# Building a binder for a CHAD domain, one mutation at a time

The surface covered here is a greasy groove with a charged rim. Leucines, an alanine and phenylalanines line its floor, while arginines and lysines crowd much of its edge. It belongs to the CHAD domain-containing protein from Sulfuracidifex, and the binder is a 66-residue minibinder made of three helices. Every structure and every outcome below was computed by a prediction model; nothing was measured in the lab.

Target sequence: MRPEKYANFHLLKAIRAKGVHKRRVELRKYLVVARVLSSGECVKKVKKEMKSLGKLRDATVASCVPLPHYKARKMEVEKCILPRTPGSRLIIAERVFHLMSLIPQERELHPLRKKVRECLFLLESLGLRDARLKGVAKELGRLRDEQLRAELCLDERRELDVSPYREVAFQVMKELLSQTEFNHLKNKLK

Starting binder sequence: KMTFLEELVQELKEFKEELAFDNSPERRKQYRAVFAALKRIIKRVSKDPKAVEEILKAIDEYFGNV

The predicted pose of the binder on its target:
Amino acid sequence: MRPEKYANFHLLKAIRAKGVHKRRVELRKYLVVARVLSSGECVKKVKKEMKSLGKLRDATVASCVPLPHYKARKMEVEKCILPRTPGSRLIIAERVFHLMSLIPQERELHPLRKKVRECLFLLESLGLRDARLKGVAKELGRLRDEQLRAELCLDERRELDVSPYREVAFQVMKELLSQTEFNHLKNKLK
Amino acid sequence: KMTFLEELVQELKEFKEELAFDNSPERRKQYRAVFAALKRIIKRVSKDPKAVEEILKAIDEYFGNV
């Protein structure tokens, strides 16, 4: 699969999405690819929309937070469609390895969750899917929602050791990215 | 079904073929950057330095300098 097609598909899904959660997920899938492959004005507009949706998400996660006013931004979809970019799969793959190199250093839930989620979506844009990685990303999201609610409502913060999640995510990604035989690869170069 | 590295090599093959239709200095620079990225990725996916050296040599011979 080409990363630009993945991004464009999810942008279109985001425009039709019903509800804050679905729209945020779909825009995130577009954004993690688009910000690597493009510096266009639409990337900036999507970032602003994500910020507004984040305020709505806060109110859905924490009942103590009043529901903010929300008006969806108009997007000229045609200007946001990523063109085919030669070498895009290599560019995205190197971004994944960069993020992987940072994951062992993460001590806090939110930074870890962000990197694991970005890696999950970037790998999906390359056609690589793993239920274990998706499961870890989903659990980190659930834990972050609990942490965010406590922070927003000024409740006592539960301490969390992120090491088990960090270790599983890193190991799964290593296994997923090292599934090749160099002998087979050499045959493709003859 | 191609593996992860096989798909990345295929991406570079396709890019090299496209240079026949657009051989501008900007496109050649992009190609060289992507080629370097492939080599960096290969070094990261294996802890066997002899196997890495062999595959990098094959890649250099196949793709060459453009």

In the starting model, the binder's helix 1 lay along the groove. Its Phe4, Leu5 and Leu8 faced target residues such as Leu90, Ala93, Leu177 and Leu185, while its Glu7, Glu11, Glu14 and Glu18 paired with target arginines 2, 84 and 89. Helix 2 covered target Leu90 and Phe97, with binder Arg40 paired to target Glu94. Helix 3 reached target Phe182, Lys186 and Leu189. Each round below was compared with the running best at that point.

## Round 1: threonine 3 to serine

The threonine 3 to serine form of the binder was predicted to grip the target just as tightly, so the starting design stayed the running best. Residue 3 sits in the loop before helix 1. Threonine hydrogen-bonded to target Thr180; serine kept only a light touch on Thr180 and Gln179. Serine is a smaller residue with the same hydroxyl, which may be why so little changed.

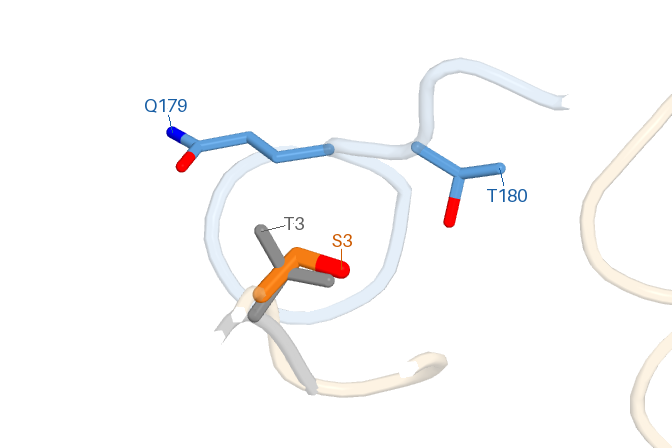
Threonine 3 to serine beside target Gln179 and Thr180, with the old side chain in gray, the new one in orange and the target in blue. Dashes in these pictures mark polar contacts in a single prediction; the discussion ignores those that don't recur across predictions.

## Round 2: valine 34 to alanine

Our model estimated that valine 34 to alanine boosted binding, and the mutation was carried forward. On helix 2, valine had rested against target Gly87, Leu90 and Ile91, whereas alanine only grazed Leu90. Nearby, binder Glu14 gained a salt bridge with target Arg2, and Phe4 reached target Leu126. Perhaps a smaller side chain let the neighbors settle better, though the contacts don't prove it.

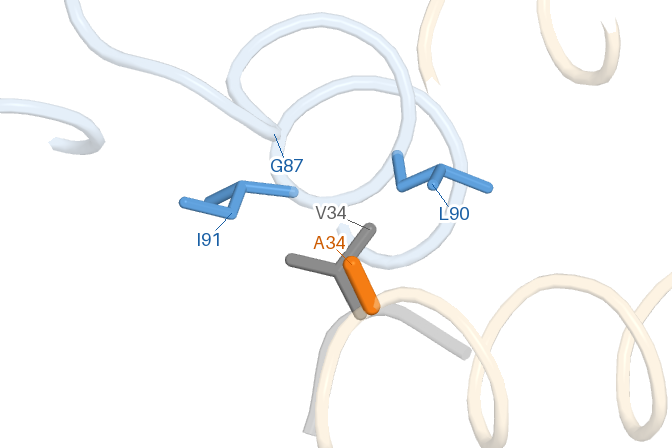
Valine 34 to alanine, shown with target Gly87, Leu90 and Ile91.

## Round 3: tyrosine 62 to lysine

Tyrosine 62 to lysine was expected to leave binding as is, and the running best did not change. Near the end of helix 3, tyrosine lay against target Leu189. Lysine kept that contact through its long carbon chain and added a hydrogen bond to the backbone of target Lys190, which may have made up for the lost ring.

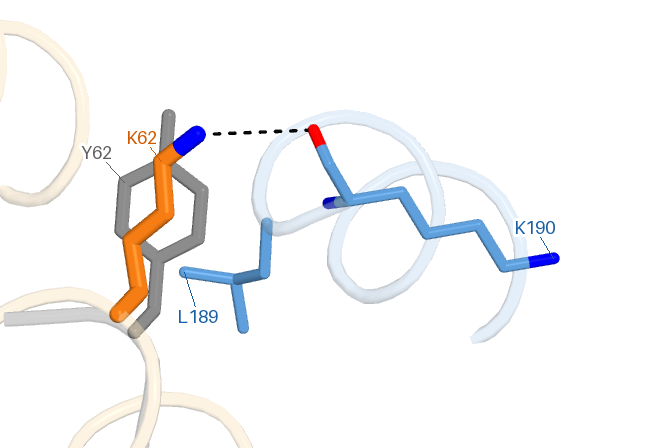
Tyrosine 62 to lysine, shown with target Leu189 and Lys190.

## Round 4: glutamate 11 to alanine

The glutamate 11 to alanine form was predicted to grip the target just as tightly, and it was not carried forward. In helix 1, glutamate had made salt bridges with target Arg2 and Arg89 and hydrogen bonds to the backbone of Gly87 and Ser88. Alanine lost them all. Binder Leu12, Ala34 and Ala37 moved onto target Leu90, and that added nonpolar contact may have offset the lost charge pairing.

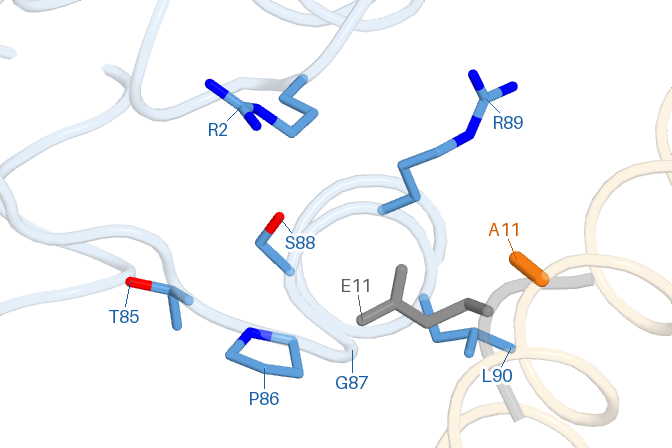
Glutamate 11 to alanine, shown with target Arg2 and the stretch from Thr85 to Leu90.

## Round 5: arginine 27 to asparagine

Our model estimated that arginine 27 to asparagine did not change binding, so the running best stood. This residue is at the start of helix 2, where arginine lay against target Pro86. The shorter asparagine made no lasting contact. The arginine had no charged partner there, so there was probably little to lose.

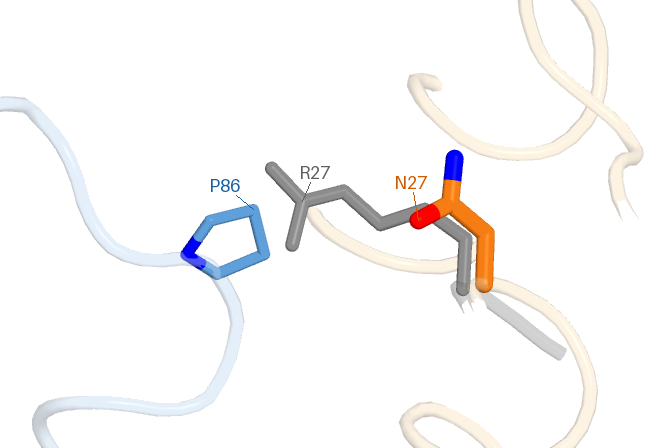
Arginine 27 to asparagine, shown with target Pro86.

## Round 6: leucine 8 to aspartate

Leucine 8 to aspartate was expected to weaken binding, and it was dropped. In the middle of helix 1, leucine had packed against target Arg89, Leu90 and Ala93. Aspartate gained a salt bridge with Arg89 but lost Ala93. Placing a charge among nonpolar neighbors likely cost more than the new pairing returned.

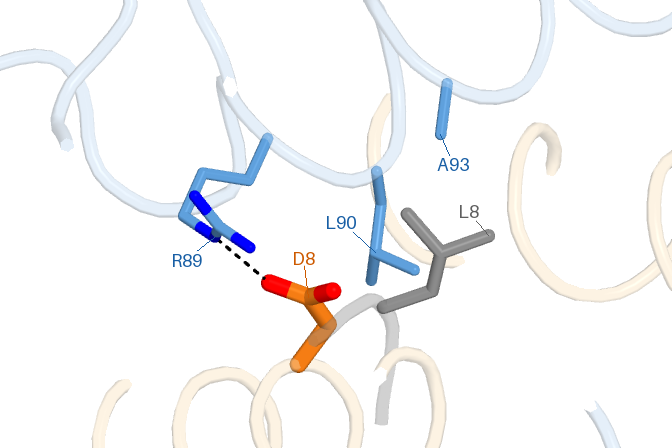
Leucine 8 to aspartate, shown with target Arg89, Leu90 and Ala93.

## Round 7: glutamate 11 to aspartate, glutamate 18 to proline, tyrosine 62 to phenylalanine

The form carrying glutamate 11 to aspartate, glutamate 18 to proline and tyrosine 62 to phenylalanine was predicted to grip the target far less tightly, and it was rejected. Aspartate 11 kept the salt bridges with target Arg2 and Arg89, and phenylalanine 62 stayed on Leu189. Proline 18, however, lost the salt bridge with target Arg84. Proline also fits poorly within a helix, so it is a reasonable suspect, but this round cannot separate the three.

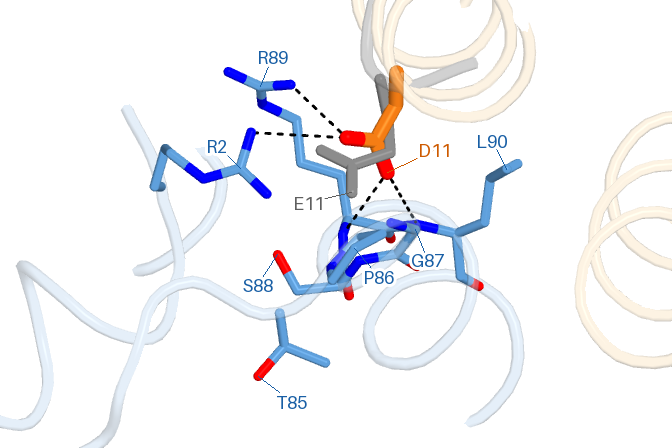
Glutamate 11 to aspartate, from the triple mutant, shown with target Arg2 and the stretch from Thr85 to Leu90.

## Round 8: glutamate 11 to histidine, isoleucine 41 to valine, alanine 58 to leucine

Our model estimated that glutamate 11 to histidine, isoleucine 41 to valine and alanine 58 to leucine together diminished binding, and the running best held. Histidine 11 kept only a contact with target Arg89, losing both salt bridges. On helix 2, valine 41 still covered target Glu94 and Phe97; on helix 3, leucine 58 leaned on target Lys186. Histidine cannot supply glutamate's negative charge beside the arginines, which may have contributed, but the blame cannot be assigned.

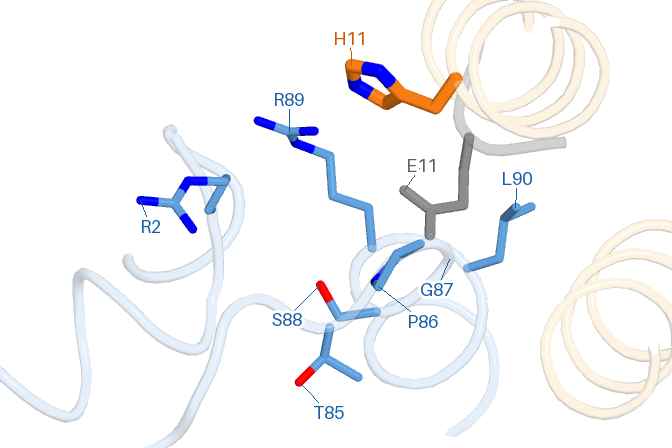
Glutamate 11 to histidine, from the triple mutant, shown with target Arg2 and the stretch from Thr85 to Leu90.

## Round 9: glutamate 11 to aspartate

On its own, glutamate 11 to aspartate was expected to leave binding as is, and the running best was kept. Aspartate held the salt bridges with target Arg2 and Arg89 and still hydrogen-bonded to the target backbone, now at Ser88, Arg89 and Leu90. The same negative charge on a shorter side chain seems to have been enough. The heavy loss in round 7 therefore needed more than this mutation.

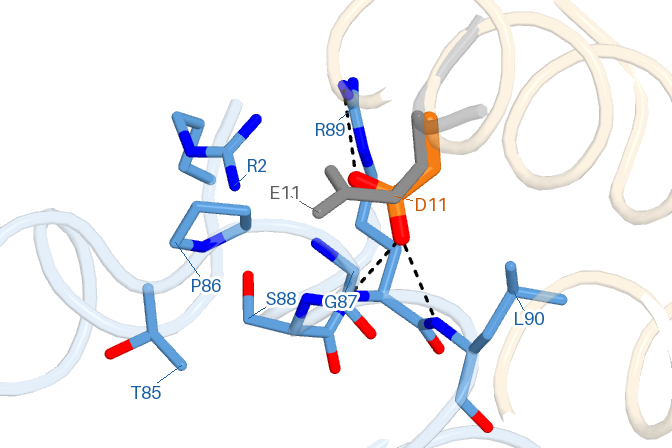
Glutamate 11 to aspartate alone, shown with target Arg2 and the stretch from Thr85 to Leu90.

## Round 10: lysine 13 to arginine, alanine 37 to threonine, arginine 40 to glutamate

The form with lysine 13 to arginine, alanine 37 to threonine and arginine 40 to glutamate was predicted to grip the target just as tightly, so nothing was carried forward. In helix 1, arginine 13 kept the hydrogen bond to the backbone of target Lys188. In helix 2, threonine 37 added target Leu90 to its contact with Glu94, while glutamate 40 lost the salt bridge with Glu94. Losing that opposite charge should hurt, so the other changes may have compensated.

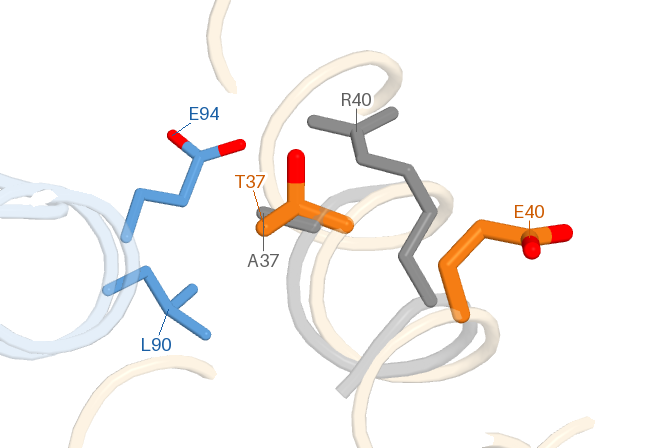
Alanine 37 to threonine and arginine 40 to glutamate, shown with target Leu90 and Glu94.

## Round 11: glutamate 7 to aspartate, glutamate 11 to serine, glutamate 18 to serine

Our model estimated that glutamate 7 to aspartate, glutamate 11 to serine and glutamate 18 to serine together greatly diminished binding, and the trio was dropped. All three lie on helix 1. Aspartate 7 kept its salt bridge with target Arg89, but serine 11 merely brushed Arg89 and serine 18 touched nothing steadily. Removing two negative charges facing arginines is a likely cause, although no single mutation can be blamed.

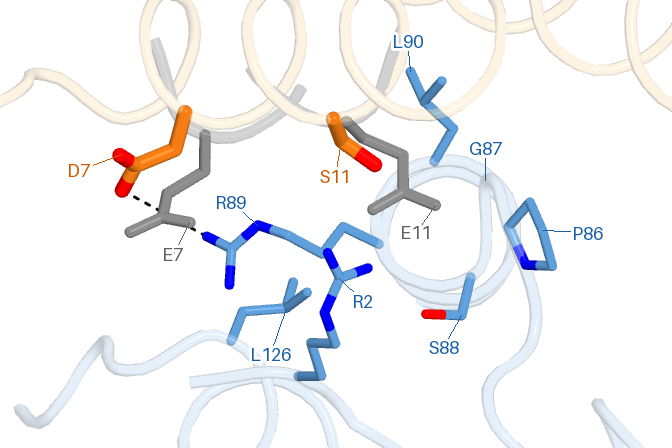
Glutamate 7 to aspartate and glutamate 11 to serine, shown with target Arg2, Pro86 to Leu90 and Leu126.

## Round 12: isoleucine 55 to aspartate

Isoleucine 55 to aspartate was expected to weaken binding, and the running best stayed. On helix 3, isoleucine had packed against target Leu185 and Lys186. Aspartate touched Phe182 and Leu185 and hydrogen-bonded to the backbone of Leu185. A charged group beside these nonpolar side chains is probably a poor exchange for a greasy one.

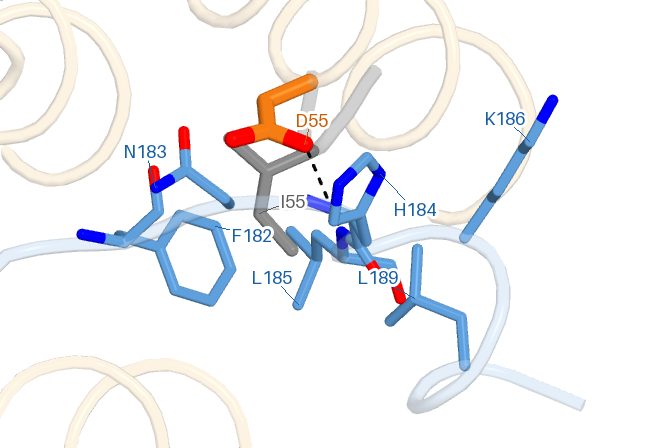
Isoleucine 55 to aspartate, shown with target Phe182 to Lys186 and Leu189.

## Round 13: leucine 5 to tyrosine

The leucine 5 to tyrosine form was predicted to grip the target less tightly, and it went no further. Early in helix 1, leucine had packed on target Thr180 and Leu185. Tyrosine kept Thr180 but swapped Leu185 for Leu177. The bulkier, partly polar ring may simply have been too large for the space leucine filled.

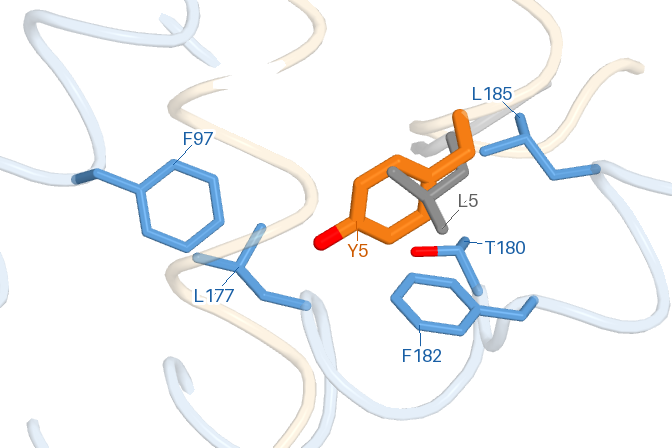
Leucine 5 to tyrosine, shown with target Phe97, Leu177, Thr180, Phe182 and Leu185.

## Round 14: tyrosine 62 to phenylalanine

Our model estimated that tyrosine 62 to phenylalanine, made alone, diminished binding, and it was not kept. Both rings packed on target Leu189, so the direct contacts do not explain the drop. The only chemical difference is tyrosine's hydroxyl, which suggests that a polar group is useful at this edge.

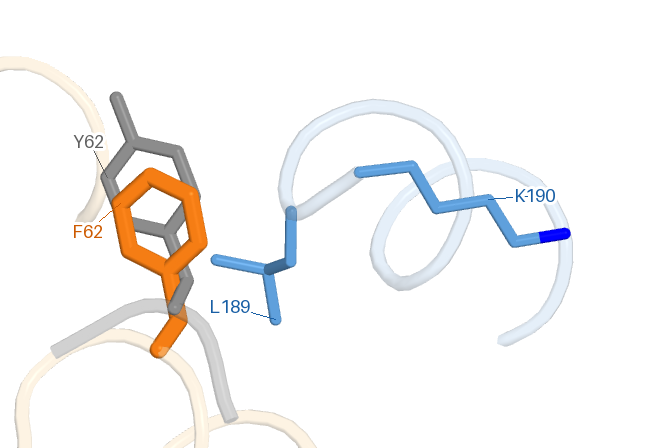
Tyrosine 62 to phenylalanine, shown with target Leu189 and Lys190.

## Round 15: leucine 5 to glutamine, leucine 8 to phenylalanine, tyrosine 62 to phenylalanine

Leucine 5 to glutamine, leucine 8 to phenylalanine and tyrosine 62 to phenylalanine were together expected to weaken binding severely, and all were discarded. Glutamine 5 gave up target Thr180 and Leu185 for a hydrogen bond to the backbone of Glu181. Phenylalanine 8 kept Leu90 and Ala93 and spread to Thr180 and Phe182. A polar side chain replacing a nonpolar one at position 5 probably hurt, and phenylalanine 62 had already looked unfavorable alone.

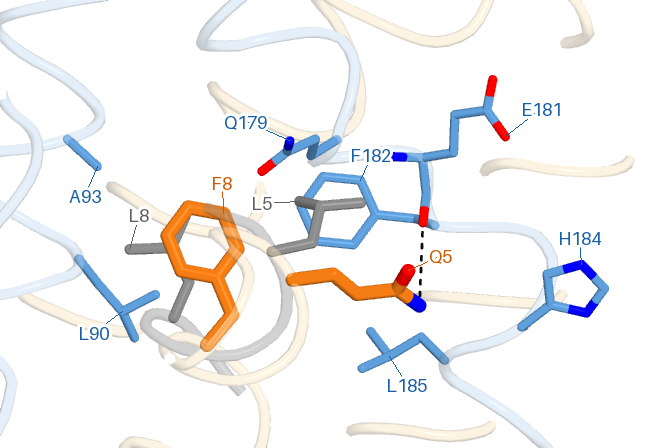
Leucine 5 to glutamine and leucine 8 to phenylalanine, shown with target Leu90, Ala93, Gln179 and Glu181 to Leu185.

## Round 16: glutamate 14 to asparagine, arginine 40 to lysine, tyrosine 62 to lysine

The form with glutamate 14 to asparagine, arginine 40 to lysine and tyrosine 62 to lysine was predicted to grip the target more tightly, and all three were carried forward. Asparagine 14 lost salt bridges with target Arg2, Arg84 and Arg89. Lysine 40 stayed against target Glu94, and lysine 62 hydrogen-bonded to the backbone of Lys190. The listed contacts do not explain the gain. Lysine 62 had made no difference alone, so the credit belongs to the others or to the combination.

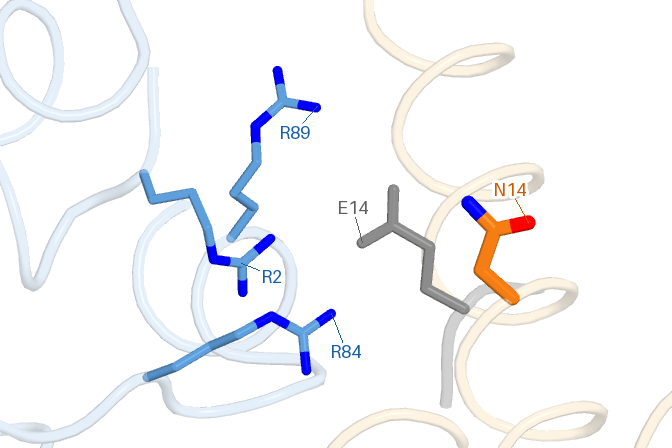
Glutamate 14 to asparagine, from the triple mutant, shown with target Arg2, Arg84 and Arg89.

## Round 17: threonine 3 to serine, isoleucine 59 to valine, asparagine 65 to glycine

Our model estimated that threonine 3 to serine, isoleucine 59 to valine and asparagine 65 to glycine together did not change binding, so the running best remained. Serine 3 picked up a hydrogen bond to target Thr180. On helix 3, valine 59 still packed on target Leu189, as a similar nonpolar residue might. Residue 65, in the final loop, had no steady contact before or after.

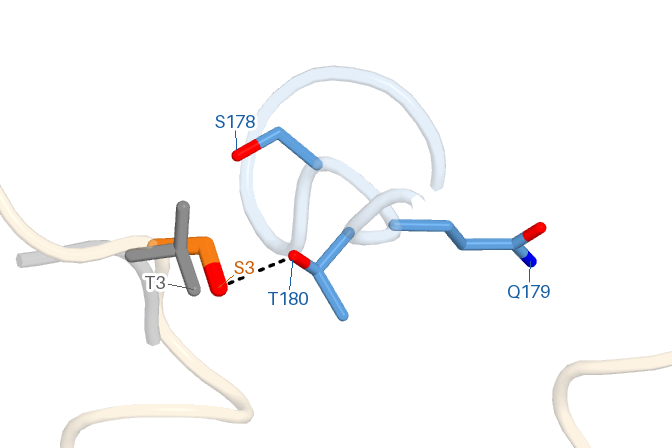
Threonine 3 to serine, from the triple mutant, shown with target Ser178, Gln179 and Thr180.

## The overall best

The best design by prediction was the one from round 16: the starting binder with valine 34 to alanine, glutamate 14 to asparagine, arginine 40 to lysine and tyrosine 62 to lysine.

Final binder sequence: KMTFLEELVQELKNFKEELAFDNSPERRKQYRAAFAALKKIIKRVSKDPKAVEEILKAIDEKFGNV

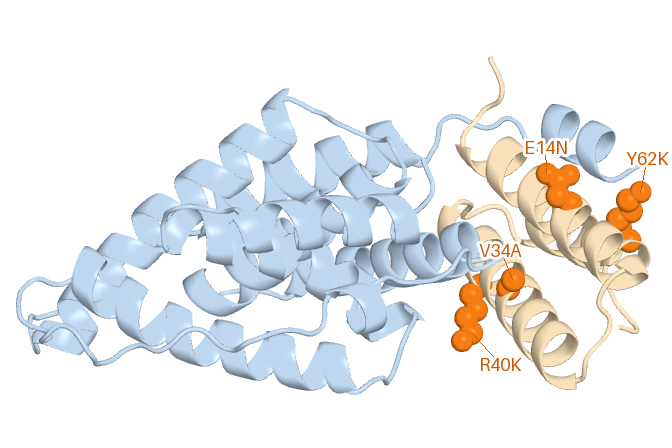
The whole final complex, with the target in pale blue, the binder in pale orange and the side chains that differ from the start as orange spheres.

## What this target wants from a binder

The predictions favor nonpolar side chains over the groove. Leucine at binder positions 5 and 8 and isoleucine at 55 face target residues such as Leu90, Ala93, Phe182 and Leu185. Aspartate at 8 or 55 was predicted to weaken binding, as was tyrosine at 5. Position 34 is the exception on size: small alanine was preferred to valine.

Around the arginines, negative charge helps in places, but not every acid is essential. Position 11 tolerated both aspartate and alanine when changed alone, and glutamate 14 was lost in the best design. Glutamate 18, which pairs with target Arg84, looks worth keeping, since both sets that removed it fell sharply; other mutations came along each time, so that remains a suspicion.

At position 62, beside target Leu189 and Lys190, tyrosine or lysine was favored over phenylalanine, hinting that this edge wants something polar. Lysine at 40 suits target Glu94 by charge, though its own effect was never isolated. Positions 3 and 27 appear forgiving. The main things to avoid are charges buried against the groove's nonpolar floor and, more tentatively, the loss of several helix 1 acids at once.